# Fitting a nanobody to a fungal peptidyl-tRNA hydrolase

A protein surface that mixes hydrocarbon with charge poses an awkward chemical problem: a binder has to cover the greasy side chains while replacing the hydrogen bonds that neighbouring polar groups made with water. This site on peptidyl-tRNA hydrolase from Agaricomycotina was such a surface, with valines, leucines and a proline lying among glutamates across helices, strands and loops.

Target sequence: MASGPATNLVPKDNKSTGISDSESQVPRTDAPPKKESPLVMQIVVRRDLLEDSEERSKGWGVGPLMAQVAHAATAVIHETRGDPNTQAYLADLKGMHKLVHQVPNGTALVRLSEVLTTAGVLHHLWVEQPENVPTCLALAPNRRDNKIKKALKKADADKLWQG

Starting nanobody: QVQLVESGGGSVQAGGSLRLSCAASGSSLKNYWVGWYRQAPGKQRELVAAIISNGDTDYADFVKGRFTISRDNAKNTVYLQMNSLKPEDTAVYYCKAIDLRKVTSRGLDDYWGQGTQVTVSS

Modelled complex:
């Protein structure tokens, strides 16, 4: 993250629409319409590819791991380009926020994909070729509703990348 | 498109060993991610171990060092060798296959076996 928690960013959109024109006997404030929550993409990365492990002789290092993030993000955008959230996300490149989450290993990524599938949450699990190794998972752009928050917590994938 | 049949379950004393087999038909597993899952009564199904086509493996932390996943492409079969079994390993064990070339934004196209019971007594 550049200089502050990305989860607290709200895209600047103070547009107020006056489509509702009804007068009522109930006092109303002239507050602007509720803003939709900002669109974000959660990207979940397995930490064990950063460091060497007993099951692998050598970790992949930071550069290849960054490429996995790019793969997953690109794939999910391509596959969901017909989705209204993805279209809105791409229409505002200045507000194209991403959150990077961590999980310990590849089994955790697959578990997350299963929980997301059951919950009806659009995502892409990137599988690096030719190794056929799950490395990274990206959710399609979304507004972090309760369904998504619960799915990430159920899969133990709600922790932001630290370090 | 692929059918999976588990075998090798049964009852064993704590400290013992079992080898589970997941035999596939209808398609070759050589291009599949194959995972063993388990589900104890009242618990959610959880991933135990997985193997991909190049032989790389991943294990859940709770079984690291005790279980070994392997594959025999000639027999189109994936194995789970379970050593040093504990009563908490008692569960129905399921085999799952995912064709990693067919992952989509809608999720994973997966195939499940019907399960084999493992019971570990004290």
């Amino acid at each position: 993250m550049a200089s502050g928690p990305a989860t607290n960013l709200v895209p600047k959109d103070n547009k107020s629409t006056g489509i509702s024109d009804s007068e009522s006997q109930v006092p109303r404030t002239d507050a602007p319409p509720k803003k939709e929550s900002p669109l974000v993409m959660q990207i979940v990365v397995r930490r064990d590819l950063l460091e060497d492990s007993e099951e692998r002789s050598k970790g992949w290092g930071v550069g290849p791991l960054m490429a996995q993030v790019a793969h997953a993000a690109t794939a999910v955008i391509h596959e969901t380009r017909g989705d209204p959230n993805t279209q809105a996300y791409l229409a505002d490149l200045k507000g194209m926020h991403k959150l990077v989450h961590q999980v310990p290993n590849g089994t955790a990524l697959v578990r997350l994909s299963e929980v997301l599938t059951t919950a009806g949450v659009l995502h892409h699990l990137w599988v690096e070729q030719p190794e056929n190794v799950p490395t990274c998972l990206a959710l399609a752009p979304n507004r972090r509703d309760n369904k998504i928050k619960k799915a990430l917590k159920k899969a133990d994938a709600d922790k932001l990348w630290q370090g | 498109q692929v059918q999976l049949v588990e075998s090798g379950g049964g009852s064993v004393q704590a400290g013992g060993s079992l080898r589970l087999s997941c035999a596939a038909s209808g398609s070759s597993l050589k291009n599949y991610w194959v995972g063993w899952y388990r589900q104890a009564p009242g618990k959610q199904r959880e991933l135990v171990a997985a193997i991909i086509s190049n032989g790389d493996t991943d294990y859940a932390d709770f079984v690291k060092g005790r279980f070994t996943i392997s594959r025999d492409n000639a027999k189109n079969t994936v194995y789970l060798q379970m050593n040093s079994l504990k009563p908490e390993d008692t569960a129905v064990y399921y085999c799952k296959a995912i064709d990693l070339r067919k992952v989509t934004s809608r999720g994973l196209d997966d195939y499940w076996g019907q399960g084999t019971q493992v019971t570990v007594s004290s």

Numbering runs sequentially along each chain, without an antibody scheme. All structures were modelled, and every ranking is a prediction from a computed interface, not a measurement.

At the start, the binder's Trp33 rested on target Val110, while its Tyr37 and Lys96 met target Glu114 through a hydrogen bond and a salt bridge, respectively. Of the three binding loops, CDR1 to CDR3, the third reached across to target Glu79, Leu122, Leu125 and Val127. In each round, a script mutated the incumbent, the best design so far.

## Round 1: Ser53Asp and Asp58Glu

In CDR2, Ser53 grazed target Asn132 and Asp58 lay against target Thr107. The variant ranked about level with the starting design, which stayed. Both new residues kept the same contacts, suggesting room for a longer acid at position 58.

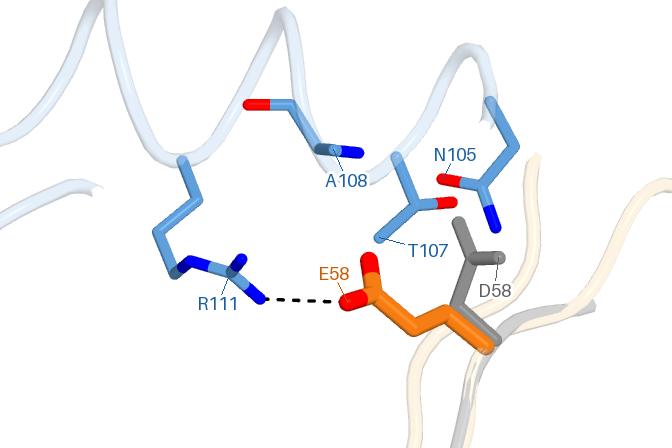
Asp58Glu near target Asn105 and Thr107, with the old binder laid onto the new pose (old side chain gray, new orange, target residues blue). Only one of the repeated predictions is pictured each time, with dashes for its possible hydrogen bonds; the text follows the consensus of the predictions, so the two can differ.

## Round 2: Tyr59Val and Leu108Phe

Tyr59 in CDR2 had no lasting contact with the target, whereas Leu108 in CDR3 touched target Ser113 and Leu125. The ranking hardly moved, and neither mutation was kept. Val59 also lacked a partner, and Phe108 met target Ser113 and Glu114, perhaps an even trade of one patch for another.

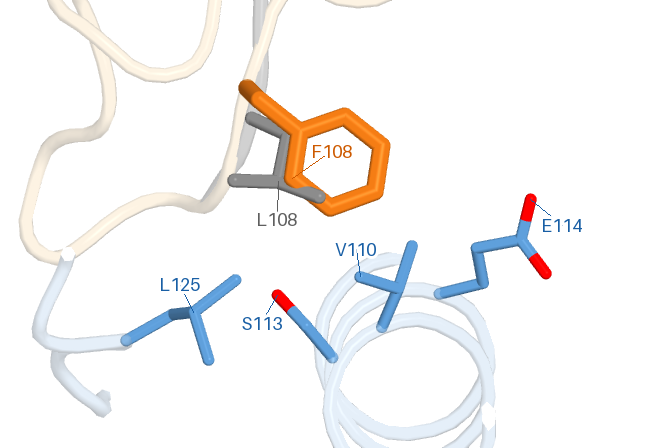
Leu108Phe beside target Ser113, Glu114 and Leu125.

## Round 3: Trp33Leu and Ile52Val

Trp33 in CDR1 covered target Val110, and Ile52 in CDR2 just reached target Pro134. This pair ranked lower and was dropped. No reliable pose emerged. Shrinking two hydrophobic side chains may have left the patch poorly covered, although their effects could not be separated.

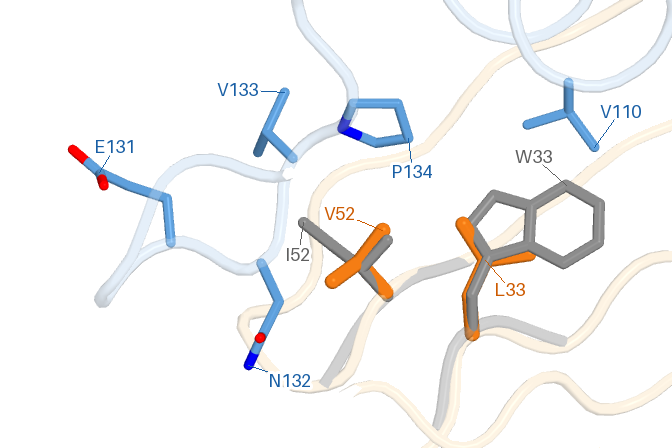
Trp33Leu and Ile52Val near target Val110 and Pro134, with the variant laid onto the earlier design's pose.

## Round 4: Ile52Phe and Thr104Ser

Ile52 had only its glancing contact with target Pro134, and Thr104 in CDR3 brushed target Glu79 and His123. The variant ranked higher and became the incumbent.

Phe52 spread over target Gly106, Val133 and Pro134, while Ser104 kept threonine's light contacts. Binder Asp58 gained a hydrogen bond to target Thr107, and binder Tyr37 lost its bond to target Glu114. A flat ring suits a surface of glycine and proline, so Phe52 plausibly contributed, but neither mutation was tested alone.

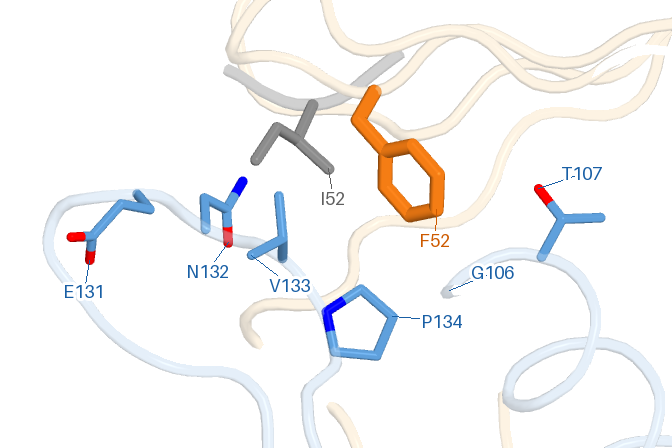
Ile52Phe among target Gly106, Val133 and Pro134.

## Round 5: Leu100Trp

Leu100 in CDR3 sat against target Val127. With tryptophan there, the design ranked lower, so leucine stayed.

Trp100 touched target Leu125, Val127, Asn132 and Pro134, and both it and binder Ser53 hydrogen-bonded to the backbone of target Asn132. The binder's Tyr37 also recovered its bond. These gains did not explain the result, though fitting so large a ring may have carried a cost.

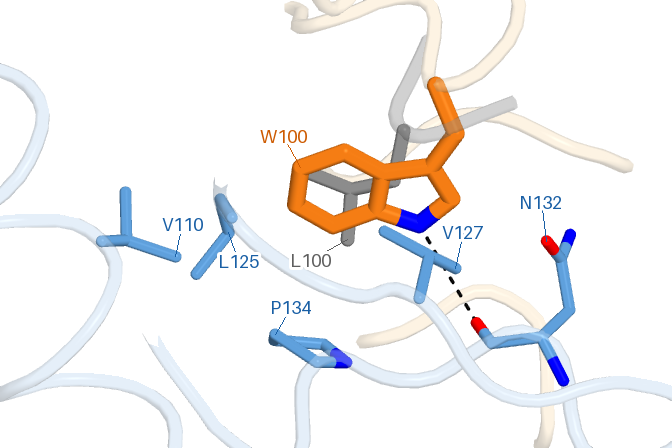
Leu100Trp with target Leu125, Val127, Asn132 and Pro134.

## Round 6: Ser104Asp

Ser104 lay at the fringe of target Glu79 and His123. The mutant ranked far lower and was discarded. It could not be placed with confidence, but repulsion between the new carboxylate and target Glu79 was one possible cause, and loss of the hydroxyl another.

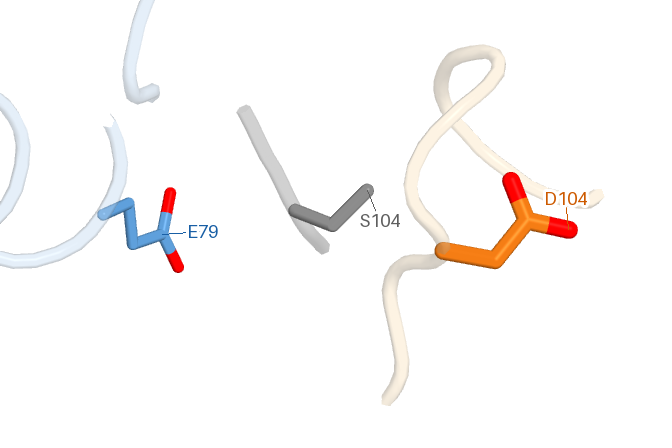
Ser104Asp near target Glu79, with the variant laid onto the earlier design's pose.

## Round 7: Ser105Ala and Leu108Thr

In CDR3, Ser105 leaned on target Glu79, and its backbone hydrogen-bonded to that residue and to the backbone of target His123. Leu108 touched target Ser113. Together the mutations ranked lower, leaving the incumbent in place.

Ala105 preserved serine's contacts, but Thr108 had no steady partner. Despite contacts gained elsewhere, the shorter, more polar side chain at 108 may have given up useful packing.

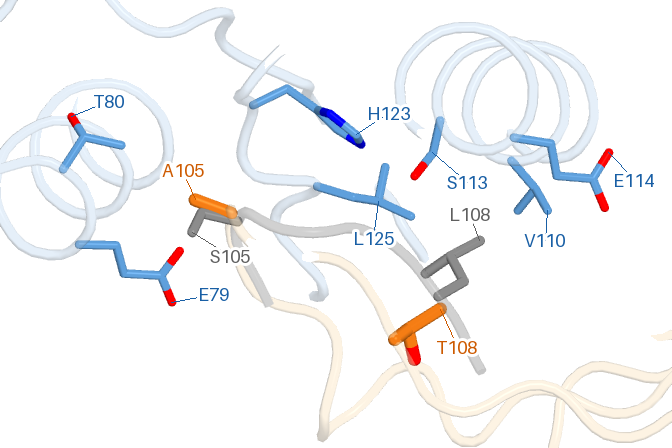
Ser105Ala and Leu108Thr with target Glu79, Ser113 and His123.

## Round 8: Ile98Phe and Ser105Arg

Ile98 in CDR3 skimmed target Val110 and Glu114, while Ser105 held target Glu79 and His123 through its backbone. The result ranked far lower and was set aside, with no trustworthy pose. Arginine might seem a natural partner for glutamate, but either enlarged side chain could have crowded the interface.

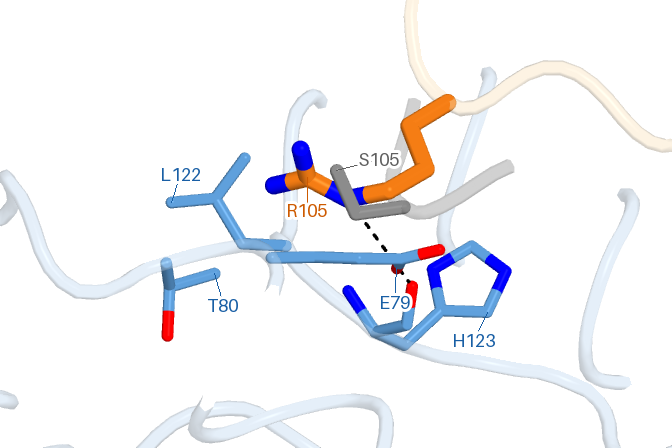
Ser105Arg near target Glu79, Thr80, Leu122 and His123.

## Round 9: Val103Thr and Arg106Tyr

Within CDR3, Val103 contacted target Leu125 and Val127, and Arg106 by now only grazed target Thr117. Ranking higher, this variant took over as incumbent.

Thr103 still touched target Leu125 and added a hydrogen bond to its backbone, while Tyr106 settled against target Leu122. Binder Tyr37 regained target Glu114, and binder Ser105 added bonds to target Glu79 and the His123 backbone. Threonine offers valine's shape with a hydroxyl, and tyrosine offers leucine a broad nonpolar face, so either could have helped.

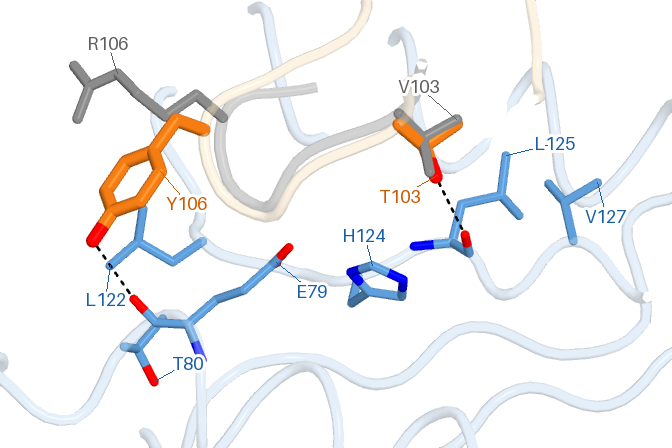
Val103Thr and Arg106Tyr alongside target Leu122, Leu125 and Val127.

## Round 10: Phe52Asp and Leu108His

In the new incumbent, Phe52 covered target Gly106 and Pro134, and Leu108 met target Ser113 and Glu114. The double mutant ranked far lower and was not kept.

Asp52 made only faint contact with target Asn132 and Val133, as did His108 with target Ser113. Binder Asp58 also lost its contact with target Asn105 and its bond to the target Thr107 backbone. Replacing two hydrophobic groups with polar ones probably loosened the fit.

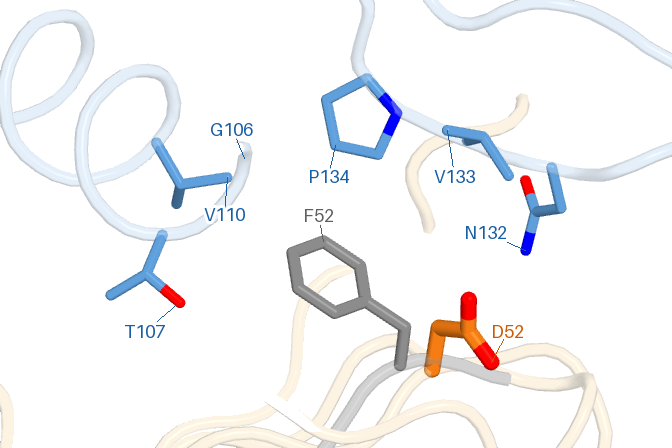
Phe52Asp near target Gly106, Asn132, Val133 and Pro134.

## Round 11: Asp58Ile

Asp58 touched target Asn105 and Thr107, hydrogen-bonding to both the side chain and backbone of the latter. Isoleucine ranked far lower, and aspartate was retained. No dependable pose was found. Isoleucine's side chain cannot accept hydrogen bonds, a likely explanation that also fits the earlier tolerance of glutamate.

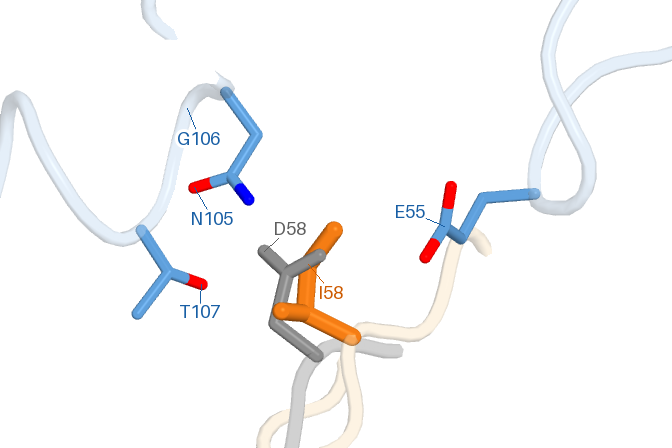
Asp58Ile beside target Asn105, Gly106 and Thr107.

## Round 12: Leu100Phe

Leu100 now rested on target Val127 and Pro134. Phenylalanine ranked about the same and was not adopted. Its ring also reached target Val110, but elsewhere binder Asp58 and Ser105 lost contacts. As with tryptophan, bulk beyond leucine seemed to buy nothing.

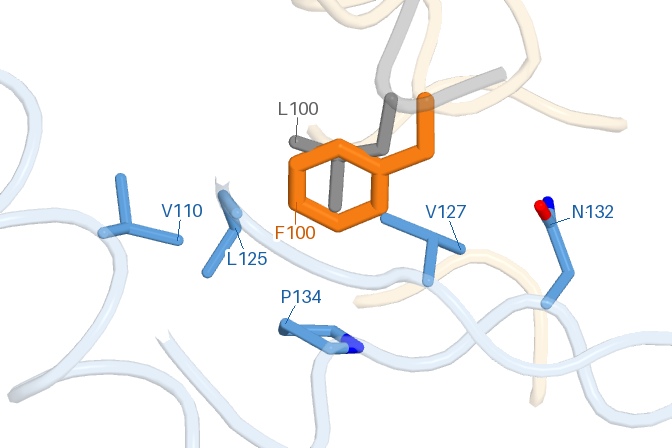
Leu100Phe among target Val110, Val127 and Pro134.

## Round 13: Ser105Ala

Ser105 lay against target Glu79, bonding to it through both backbone and hydroxyl, and also bonded to the backbone of target His123. The alanine variant ranked higher and was carried forward.

Ala105 kept the packing and backbone bond to target Glu79 without the hydroxyl's bonds. Those bonds may not have repaid the cost of taking the hydroxyl out of water. This also pointed to Leu108Thr as the liability in round 7, although the background differed.

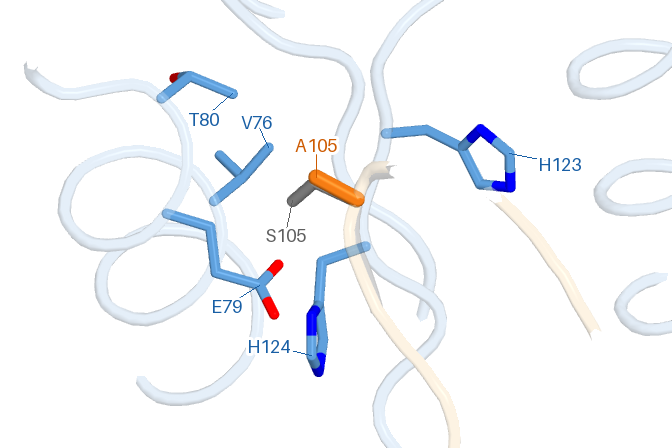
Ser105Ala with target Val76, Glu79 and His123.

## Round 14: Ser53Val and Ser104Ala

Ser53 hydrogen-bonded to target Asn132, and Ser104 lightly touched target Glu79, His123 and His124. Without these two hydroxyls the design ranked far lower, so both serines stayed.

Val53 touched target Asn132 without bonding to it, and the backbone of binder Asn31 lost its bond to the same residue. Ala104 kept the light contacts. Leaving the target's amide short of partners may have been costly, but a role for position 104 could not be excluded.

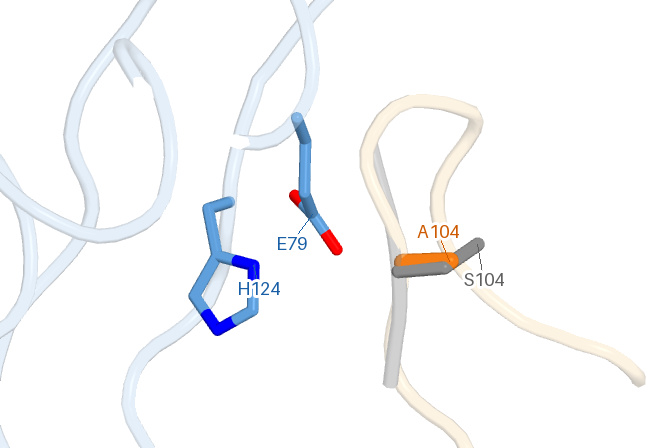
Ser104Ala near target Glu79 and His124.

## Round 15: Tyr106Gly and Gly107Ala

In CDR3, Tyr106 covered target Leu122 and Gly107 just reached target Thr117. The variant ranked lower than the incumbent and was dropped.

The new glycine formed a backbone-to-backbone bond with target His123, and Ala107 brushed target Thr117 and His123. The ring's contact was gone, however, and binder Thr103 no longer nestled against target Leu125. Lost packing plausibly outweighed the added bond.

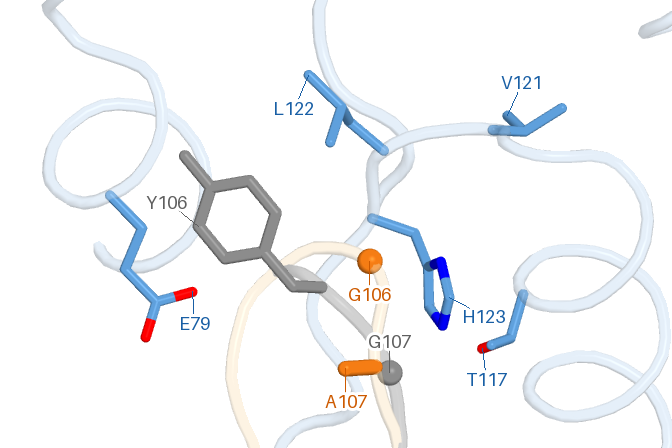
Tyr106Gly and Gly107Ala beside target Thr117, Leu122 and His123.

## Round 16: Asp56Ser

The binder's Asp56, in CDR2, formed a salt bridge with the target's Arg56. Serine left the ranking essentially unchanged, and the incumbent stood. Ser56 had no persistent contact, suggesting that the bridge contributed little, as is common when water competes for both charges.

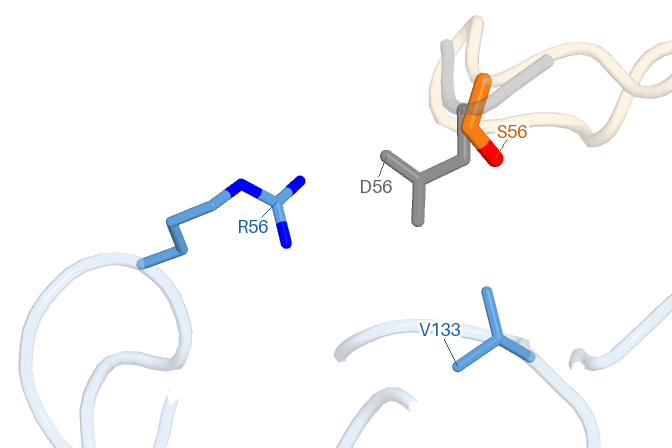
Asp56Ser with target Arg56 and Val133.

## Round 17: Trp33Ile and Gly107Asn

Trp33 still lay on target Val110, and Gly107 at the edge of target Thr117. This pair ranked far lower and was discarded, with no convincing pose. Losing the large ring may have hurt, as suspected in round 3, but replacing glycine could also have strained CDR3.

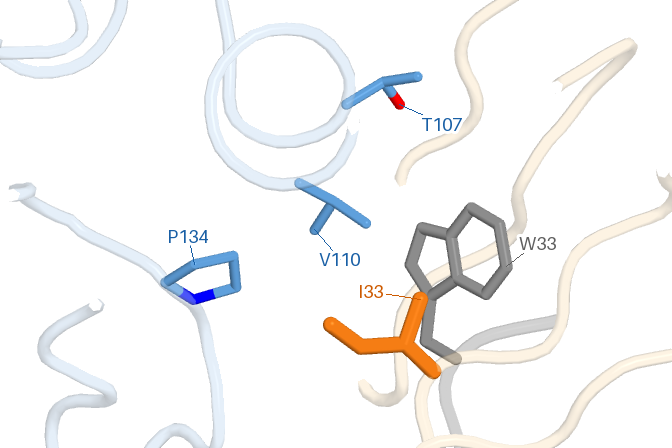
Trp33Ile near target Thr107, Val110 and Pro134.

## The final design

The best design came from round 13 and carried Ile52Phe, Val103Thr, Thr104Ser, Ser105Ala and Arg106Tyr. It ranked far higher than the start, and its interface was predicted with moderate confidence.

Final sequence: QVQLVESGGGSVQAGGSLRLSCAASGSSLKNYWVGWYRQAPGKQRELVAAIFSNGDTDYADFVKGRFTISRDNAKNTVYLQMNSLKPEDTAVYYCKAIDLRKTSAYGLDDYWGQGTQVTVSS

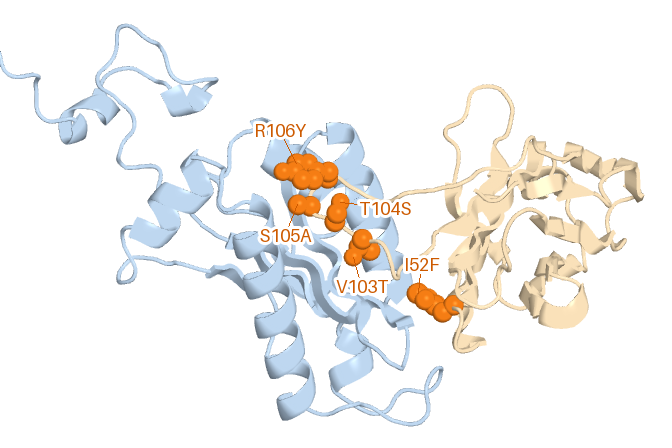
The whole final complex, with the target pale blue, the binder pale orange and side chains that differ from the start as orange spheres.

## What this target wants from a binder

The predictions favored aromatic side chains at binder positions 33, 52 and 106, covering target Val110, the patch around Pro134, and Leu122, respectively, although that evidence came from paired mutations. Leucine sufficed at binder positions 100 and 108, where phenylalanine was tolerated.

Among polar contacts, they favored an acid at binder position 58 facing target Thr107 and, less certainly, serine at 53 for target Asn132 and threonine at 103 for the target Leu125 backbone. Near target Glu79, the preferred binder residues were small and neutral: serine at 104 and alanine at 105. The binder's Tyr37 and Lys96 engaged target Glu114 but were never varied, while its Asp56 salt bridge appeared dispensable.

The clearest things to avoid in the binder were aspartate at 104, isoleucine at 58 and tryptophan at 100. Paired mutations also cautioned against polar residues at 52 and 108 and added bulk at 98 and 105. Extra contacts alone did not reliably improve predicted binding.